# Design review: a nanobody against a CheW-like domain

The target was a CheW-like domain-containing protein from Gammaproteobacteria.

Target sequence: MLMLLFQLGNSRYAVPAREVVEIASMVELEPLPKTPDYIAGLFNYRGQHVPVIDLCRLLNNQACSNRITTRMILVEFPLSAGGTRTLGLLAERVTETLQLDESEFTDTGISIADAPFIGHAAHTDQGLVQRLSVTDLVPTDVQLQLYPAEAV

Starting nanobody (VHH), numbered sequentially: EVQLVESGGGLVQPGGSLRLSCAASGFTPAQLRYIGWVRRAPGKGEELVARIDRGDGDTSYADSVKGRFTISADISKNTAYLQMNSLRVEDTAVYYCAKLIRVESSDSYIADYWGQGTLVTVSS

Predicted structure:
């Protein structure tokens, strides 16, 4: 399957390209007060407000670098409550794709309680690449802040 | 499971017309926002000849086909079409329907899934 590659600091990550909606330039975001520090803000995507996660803040406690290859990866995010929404992922060096089989990702054997979205890696010609699980990125309580239930 | 199934290829004389169809299944609307036609001629690389944004109807074409080819989509049938007019011998290729990811900063597209292709042969 085709994987979209990116970096968070010096570490390489990938998401399946099938989960990606669009890759957009880094822009100024509308702030969201009283959300976790890794919530970068809201992006206006074709008239829809899309929450954006700064993946460098999430994993490294430091904002993504302000470079031209720092981009927003727009993904389809499955809500715990059902349905899907668009989620933005700010990541560094969003420049490459790579064809990898699902079987090339193996369990690292390392479980990090605050990072359930990682734990599988593949050895590639470009080094070790960790798969990022979009489904596990956002805890349910944070989902309710970002995507409040529609009024009936 | 996702599928893109092309049809409508065949043999046609120069100056003739063909209409290609692409039936899509298993994709969400967001996953299939951008769809296009990629062709591979014998001994040549891949060329994105036409692309449509299914959300707003915006289209674009390669210079080699501009004015002769028209891409369209039927949202209710989850189908895309390529109307090919004024066909030339150099249009001979296998034509693939492709799911596209837009890279906004470079106004370019990544093809992440392809159908099996349909052969178009233009010869007298």
């Amino acid at each position: 399957m085709l994987m979209l590659l990116f970096q968070l600091g010096n570490s390489r990550y990938a998401v399946p390209a099938r989960e990606v909606v669009e890759i957009a330039s880094m822009v100024e975001l509308e702030p969201l007060p009283k959300t976790p520090d890794y919530i970068a803000g809201l992006f206006n995507y074709r008239g829809q407000h899309v929450p954006v996660i700064d993946l460098c803040r999430l994993l490294n406690n430091q904002a993504c670098s302000n470079r031209i290859t720092t981009r927003m990866i727009l993904v389809e995010f499955p809500l715990s409550a059902g349905g899907t929404r668009t989620l933005g992922l700010l990541a560094e060096r969003v420049t490459e794709t790579l064809q990898l089989d699902e079987s090339e990702f193996t369990d690292t054997g390392i479980s990090i309680a605050d990072a359930p979205f990682i734990g599988h890696a593949a050895h590639t010609d470009q080094g070790l690449v960790q798969r990022l699980s979009v489904t596990d990125l956002v805890p349910t309580d944070v989902q309710l802040q970002l995507y409040p239930a529609e009024a009936v | 499971e996702v599928q893109l199934v092309e049809s409508g290829g065949g043999l046609v004389q120069p100056g003739g017309s063909l209409r290609l169809s692409c039936a899509a299944s298993g994709f969400t609307p967001a996953q299939l926002r951008y769809i296009g036609w990629v062709r591979r001629a014998p001994g040549k690389g891949e060329e994105l000849v036409a692309r449509i944004d299914r959300g707003d109807g915006d289209t674009s074409y390669a210079d080699s086909v501009k004015g002769r080819f028209t891409i369209s989509a039927d949202i209710s049938k989850n189908t895309a079409y390529l109307q090919m007019n004024s066909l030339r011998v150099e249009d001979t290729a296998v034509y693939y329907c492709a799911k596209l990811i837009r890279v906004e900063s470079s106004d370019s597209y990544i093809a992440d899934y392809w159908g099996q292709g349909t052969l178009v042969t233009v010869s007298s």

Every structure and effect on binding here was computed, and none was measured.

## 1. S105V and Y113F

In the binder's CDR3, Ser105 hydrogen-bonded to target Arg71, and Tyr113 grazed target Arg18. The pair was predicted to be harmless but no improvement, so the parent stayed. Val105 rested against target Ser25 and Arg71, Phe113 made no consistent contact, and binder Gln31 lost its hydrogen bond to Arg18. New packing may have offset the lost bonds.

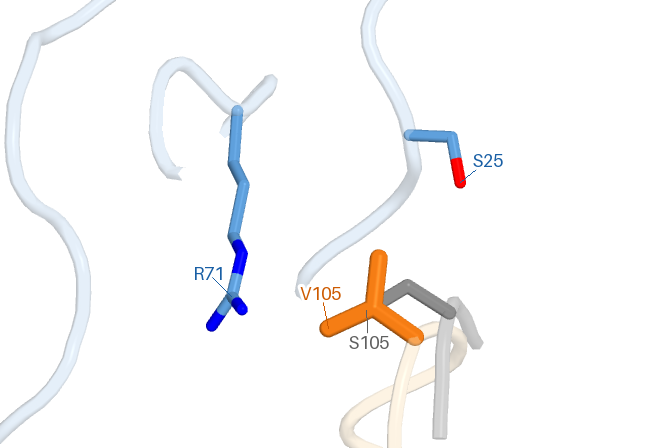
S105V with target Ser25 and Arg71, showing the old side chain in gray, the new one in orange and target residues in blue. Only one of the repeated predictions is pictured each time, with dashes for its possible hydrogen bonds; some don't hold up in repeat predictions, and the text doesn't count them.

## 2. D112Y

Asp112 of CDR3 lay against target Ala17. Computed binding went down with tyrosine, and the change was dropped. The variant had no reliable pose, but a rigid aromatic ring may have fitted poorly there.

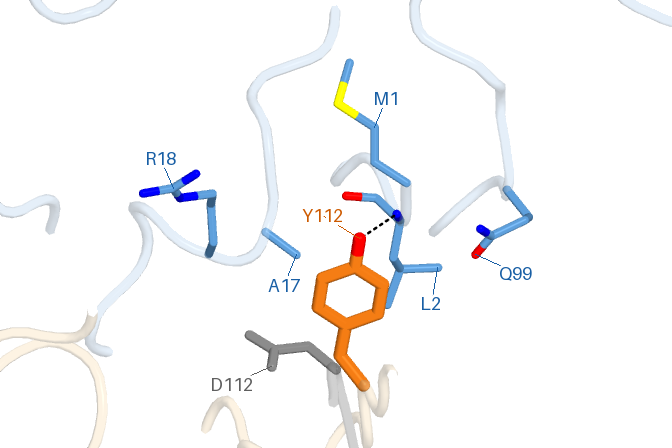
D112Y near target Leu2, Ala17 and Arg18.

## 3. K99I and R102H

In CDR3, Lys99 brushed target Ala17, Arg18 and Val20. Binder Arg102 formed a salt bridge with target Glu22, paired backbones with Ile23 and sat near the like-charged Arg46. The variant underperformed in silico and was set aside. It could not be placed with confidence, and neither change could be blamed alone.

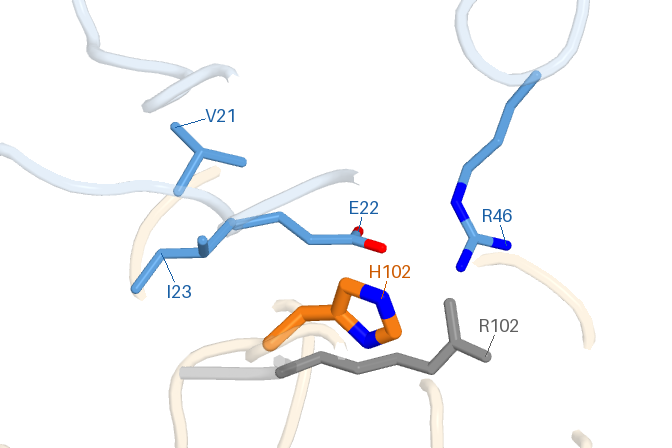
R102H laid onto the parent's pose, with target Glu22, Ile23 and Arg46.

## 4. I101E

Ile101 of CDR3 nestled among target Ala17, Val20, Glu22 and Ile23. Glutamate was expected to reduce affinity and was not kept. No dependable pose emerged, plausibly because the change put a negative charge on a largely nonpolar patch beside the acidic Glu22.

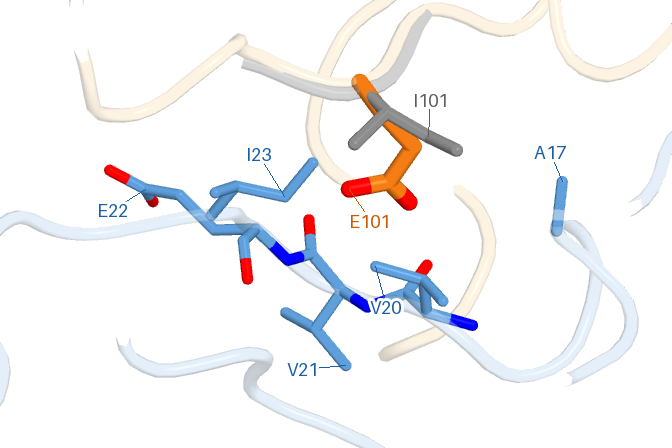
I101E on the parent's pose, among target Ala17, Val20, Glu22 and Ile23.

## 5. R33D

Arg33 in CDR1 leaned on target Arg46, although both were positive. The aspartate variant was predicted to bind worse, and the parent remained. Its pose was uncertain. Binder Asp53 and Asp56 already paired with Arg46, so another acid may have crowded the negative charges while giving up arginine's packing.

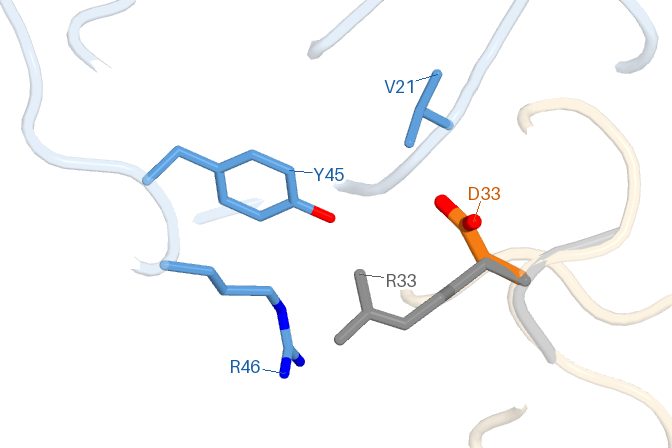
R33D on the parent's pose, near target Tyr45 and Arg46.

## 6. I110R

Ile110 in CDR3 sat against target Thr97. Arginine was predicted to be harmful and was discarded. Its contacts could not be established, but a long, charged side chain was probably a poor substitute for compact nonpolar packing.

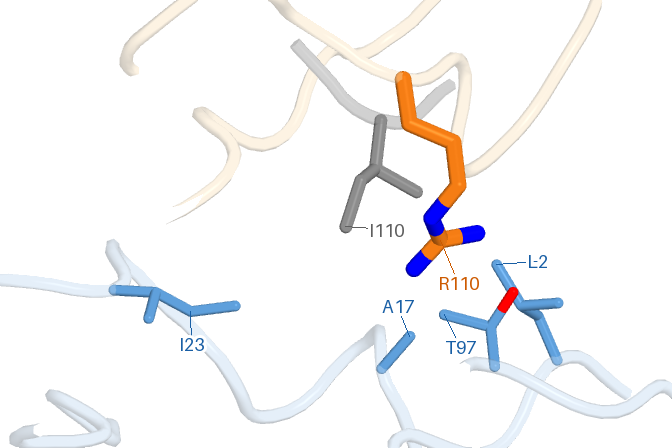
I110R on the parent's pose, with target Leu2, Ala17, Ile23 and Thr97.

## 7. I101W and R102Y

This step replaced both binder Ile101, on the target patch around Val20, and Arg102, the partner of target Glu22. Computed binding fell, and the pair was rejected. No trustworthy pose was found. Tryptophan may have been too large for the patch, though this step did not separate the changes.

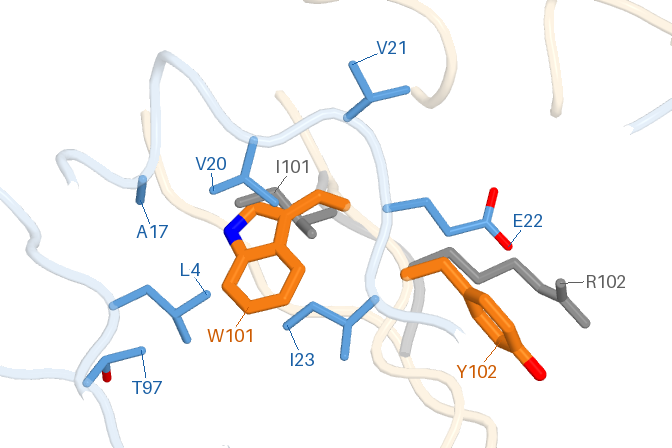
I101W and R102Y on the parent's pose, facing target Ala17, Val20, Glu22 and Ile23.

## 8. K99G

Binder Lys99 made only glancing contact with target Ala17, Arg18 and Val20. Glycine underperformed in silico and was not adopted. The pose was unresolved, and such light contacts did not explain the loss. Lysine may have supported the base of CDR3.

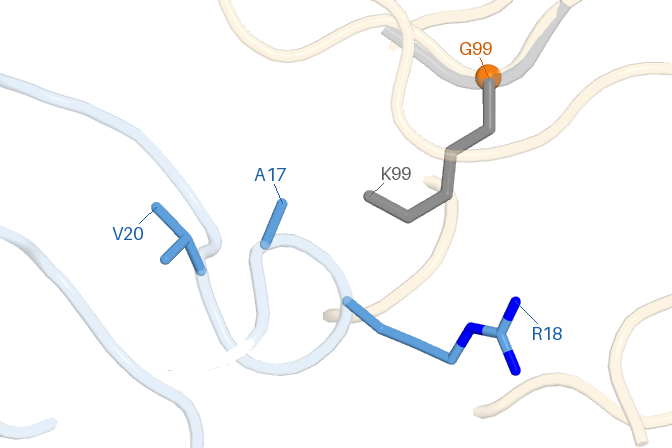
K99G on the parent's pose, beside target Ala17, Arg18 and Val20.

## 9. Q31S and R102Y

Gln31 in CDR1 hydrogen-bonded to the backbone of target Arg18, while binder Arg102 engaged target Glu22 and Ile23. Computed binding held about level, so the parent stayed. Ser31 only skimmed target Arg18 and Glu76. Tyr102 kept the Glu22 packing and the backbone bond to Ile23. The salt bridge thus seemed dispensable, and I101W became the likelier cause of the loss in step 7.

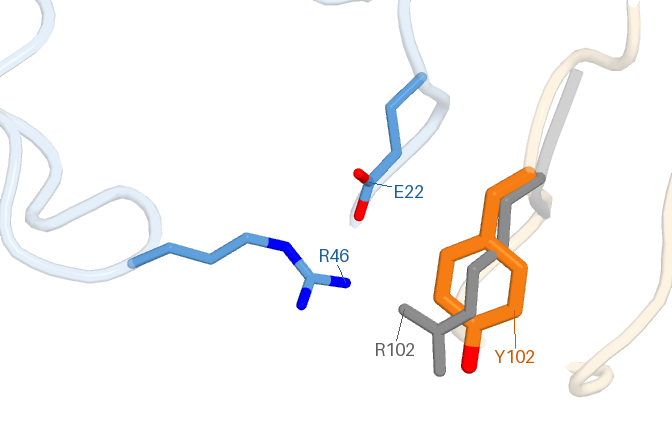
R102Y with target Glu22 and Arg46.

## 10. D112M

Binder Asp112, resting on target Ala17, became methionine. The change was expected to leave affinity about the same and was not carried forward. Met112 contacted target Leu2, Ala17 and Arg18, and binder Trp114 reached Arg18, but binder Gln31 lost its hydrogen bond. A flexible chain apparently fitted where tyrosine's ring had not.

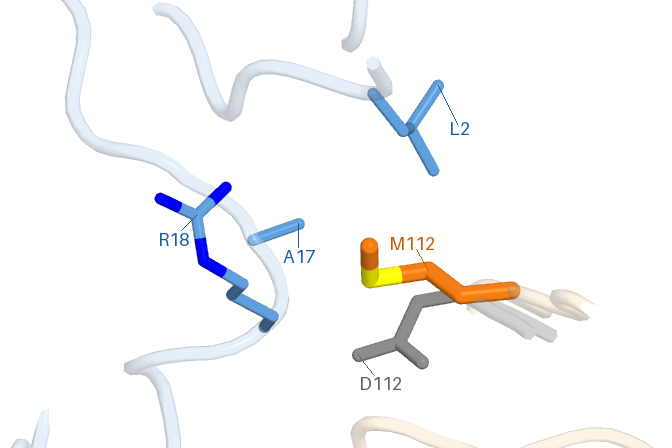
D112M with target Leu2, Ala17 and Arg18.

## 11. K99W

Tryptophan replaced binder Lys99, which lay at the fringe of target Ala17, Arg18 and Val20. The variant was predicted to bind worse and was dropped. It had no settled pose. Since glycine had also lost ground, the position seemed to suit a long, slender side chain, or perhaps lysine's charge.

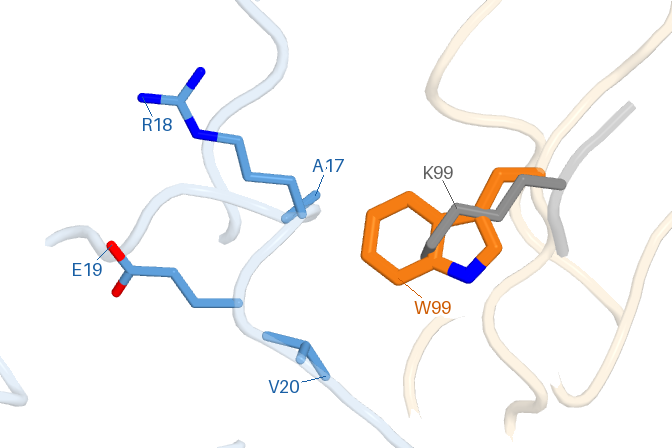
K99W beside target Ala17, Arg18, Glu19 and Val20.

## 12. I110F

Binder Ile110, in contact with target Thr97, became phenylalanine. Computed binding went down, leaving the parent in place. No firm pose resulted. Together with step 6, this suggested that size and shape mattered here, and that being nonpolar was not enough.

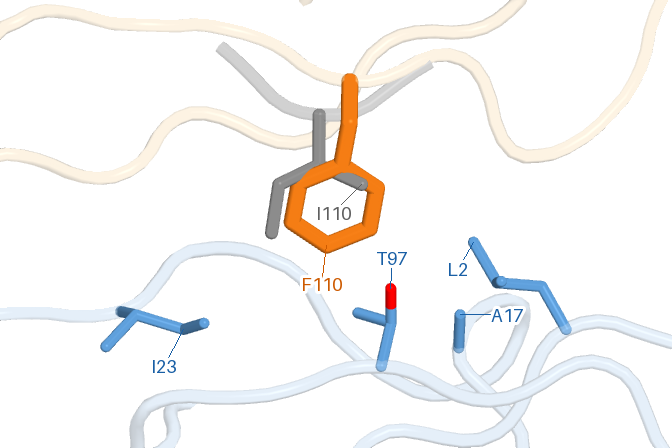
I110F with target Leu2, Ala17, Ile23 and Thr97.

## 13. Y34A and D112F

Tyr34 in CDR1 lay on target Glu22 and hydrogen-bonded to both Glu22 and Arg46, while binder Asp112 touched target Ala17. The combination was predicted to be harmful and was abandoned. The variant could not be positioned reliably. The lost tyrosine bonds, another ring at 112, or both could have been responsible.

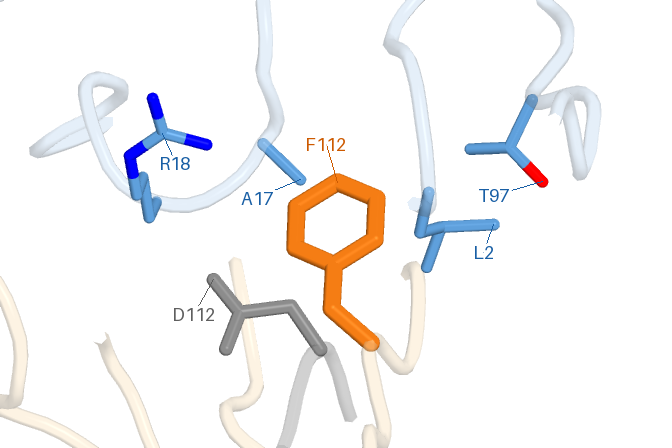
D112F near target Leu2, Ala17, Arg18 and Thr97.

## 14. Q31L and E104G

Binder Gln31 bonded to the backbone of target Arg18. Glu104 in CDR3 hydrogen-bonded to target Ser25 and paired backbones with Ile23. Computed binding went up sharply, and this variant became the parent.

Leu31 packed against target Glu19, Val21 and Glu76. Gly104 gave up the Ser25 bonds but kept the backbone pairing, and binder Val103 settled onto Ile23. Leucine probably suited Val21 and the nonpolar stems of the glutamates, while glycine may have let the loop sit closer. Neither change was tested alone.

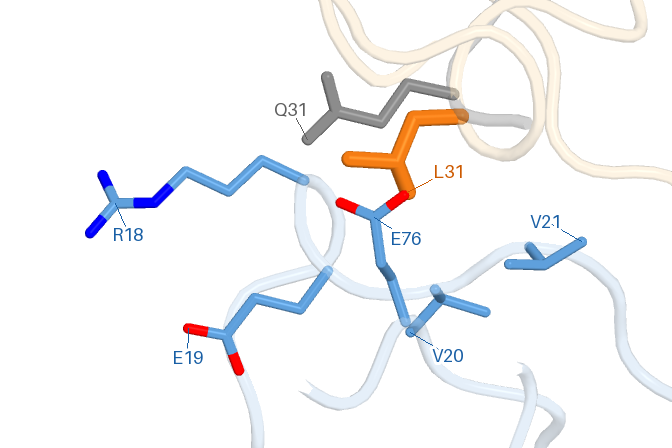
Q31L with target Arg18, Glu19, Val21 and Glu76.

## 15. R33L

Binder Arg33 still pressed against the positive target Arg46. Leucine was expected to enhance affinity and joined the parent. Leu33 preserved the packing without the repulsion, binder Arg102 no longer sat close to Arg46, and binder Asp112 gained a hydrogen bond to the backbone of target Arg18. Given step 5, the position appeared to prefer nonpolar contact to either charge.

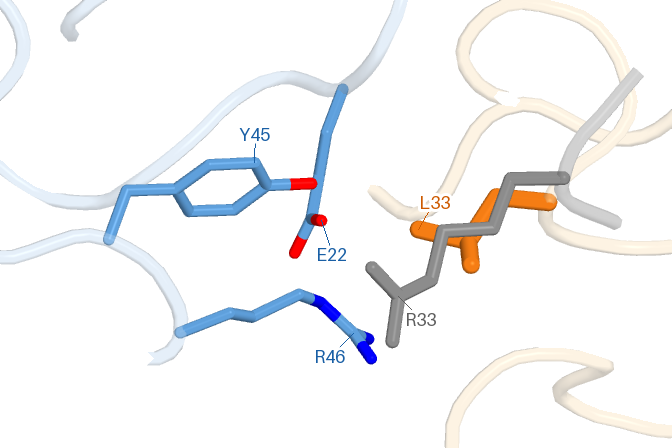
R33L with target Glu22, Tyr45 and Arg46.

## 16. K99W

In the updated parent, Lys99 lightly touched target Ala17 and Val20. With tryptophan, the design was predicted to bind far worse, so lysine stayed. Again there was no credible pose, suggesting that the intervening changes had made no room for the large ring.

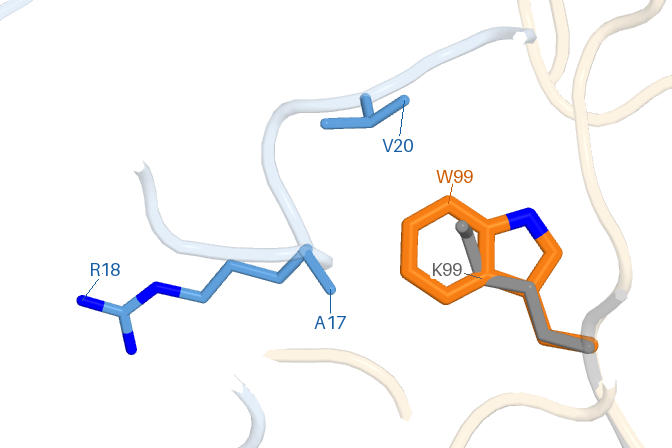
K99W on the parent's pose, near target Ala17, Arg18 and Val20.

## 17. S105D and A111I

In CDR3, Ser105 now only grazed target Ser25, and Ala111 brushed target Leu2. The variant outperformed the parent in silico, and both changes were kept. The new residues touched the same partners just as lightly, while binder Arg102 lost its packing on target Glu22 and binder Asp112 its bond to the Arg18 backbone. The contacts did not explain the gain or single out either change.

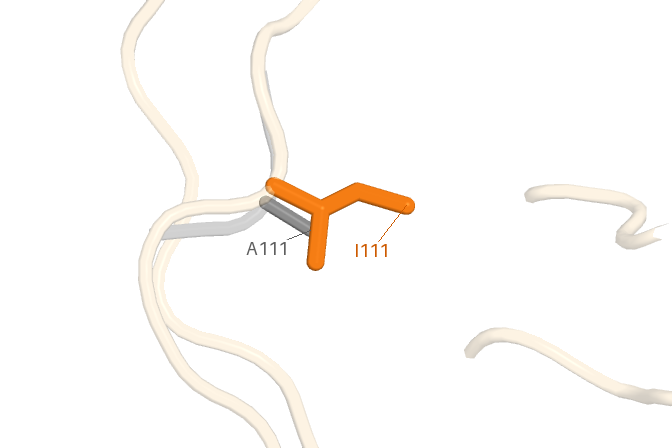
A111I, with no target residue close enough to be drawn.

## 18. I101M

Binder Ile101 remained seated on target Ala17, Val20, Glu22 and Ile23. Methionine was expected to reduce affinity greatly and was rejected. Met101 lost the contact with Glu22 but retained the others. So large an effect hinted that the patch needed isoleucine's stiffer, branched shape.

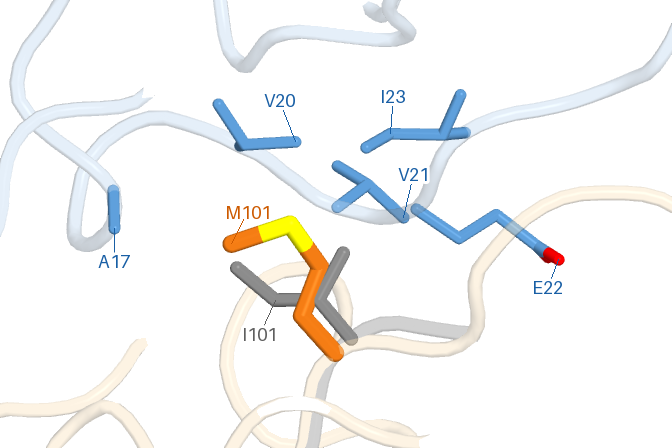
I101M among target Ala17, Val20, Glu22 and Ile23.

## The final design and what the target wants

The best design came from step 17 and carried Q31L, R33L, E104G, S105D and A111I. It was predicted to bind far better than the start, with a confidently modelled interface.

Final sequence: EVQLVESGGGLVQPGGSLRLSCAASGFTPALLLYIGWVRRAPGKGEELVARIDRGDGDTSYADSVKGRFTISADISKNTAYLQMNSLRVEDTAVYYCAKLIRVGDSDSYIIDYWGQGTLVTVSS

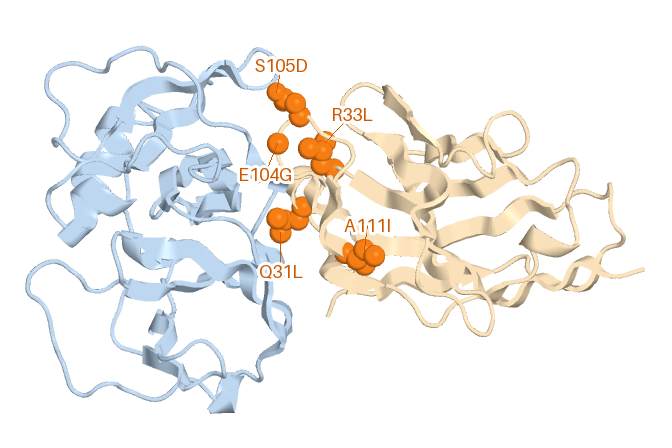
The whole final complex, with the target pale blue, the binder pale orange and side chains that differ from the start as orange spheres.

The predictions favored a closely fitted CDR3: isoleucine at 101 on the target patch around Val20, isoleucine at 110 on target Thr97, and valine at 103 on target Ile23. Binder positions 102 and 104 held Ile23 through their backbones and accepted other side chains. Lysine was preferred at 99, where it finally hydrogen-bonded to the backbone of target Val20. Binder Asp112 ended in a salt bridge with target Arg18, which binder Val2 and Tyr113 also contacted.

In CDR1, the predictions favored leucine at 33 against target Arg46 and, in combination with Gly104, leucine at 31 against target Val21. Polar contacts persisted from binder Thr28 to target Glu76, Tyr34 to Glu22 and Arg46, and Asp53 to Arg46, though none of these binder residues was changed alone.

The predictions argued against charge at binder position 33, aromatic rings at 112, larger side chains at 110, and every replacement tried for Lys99 or Ile101.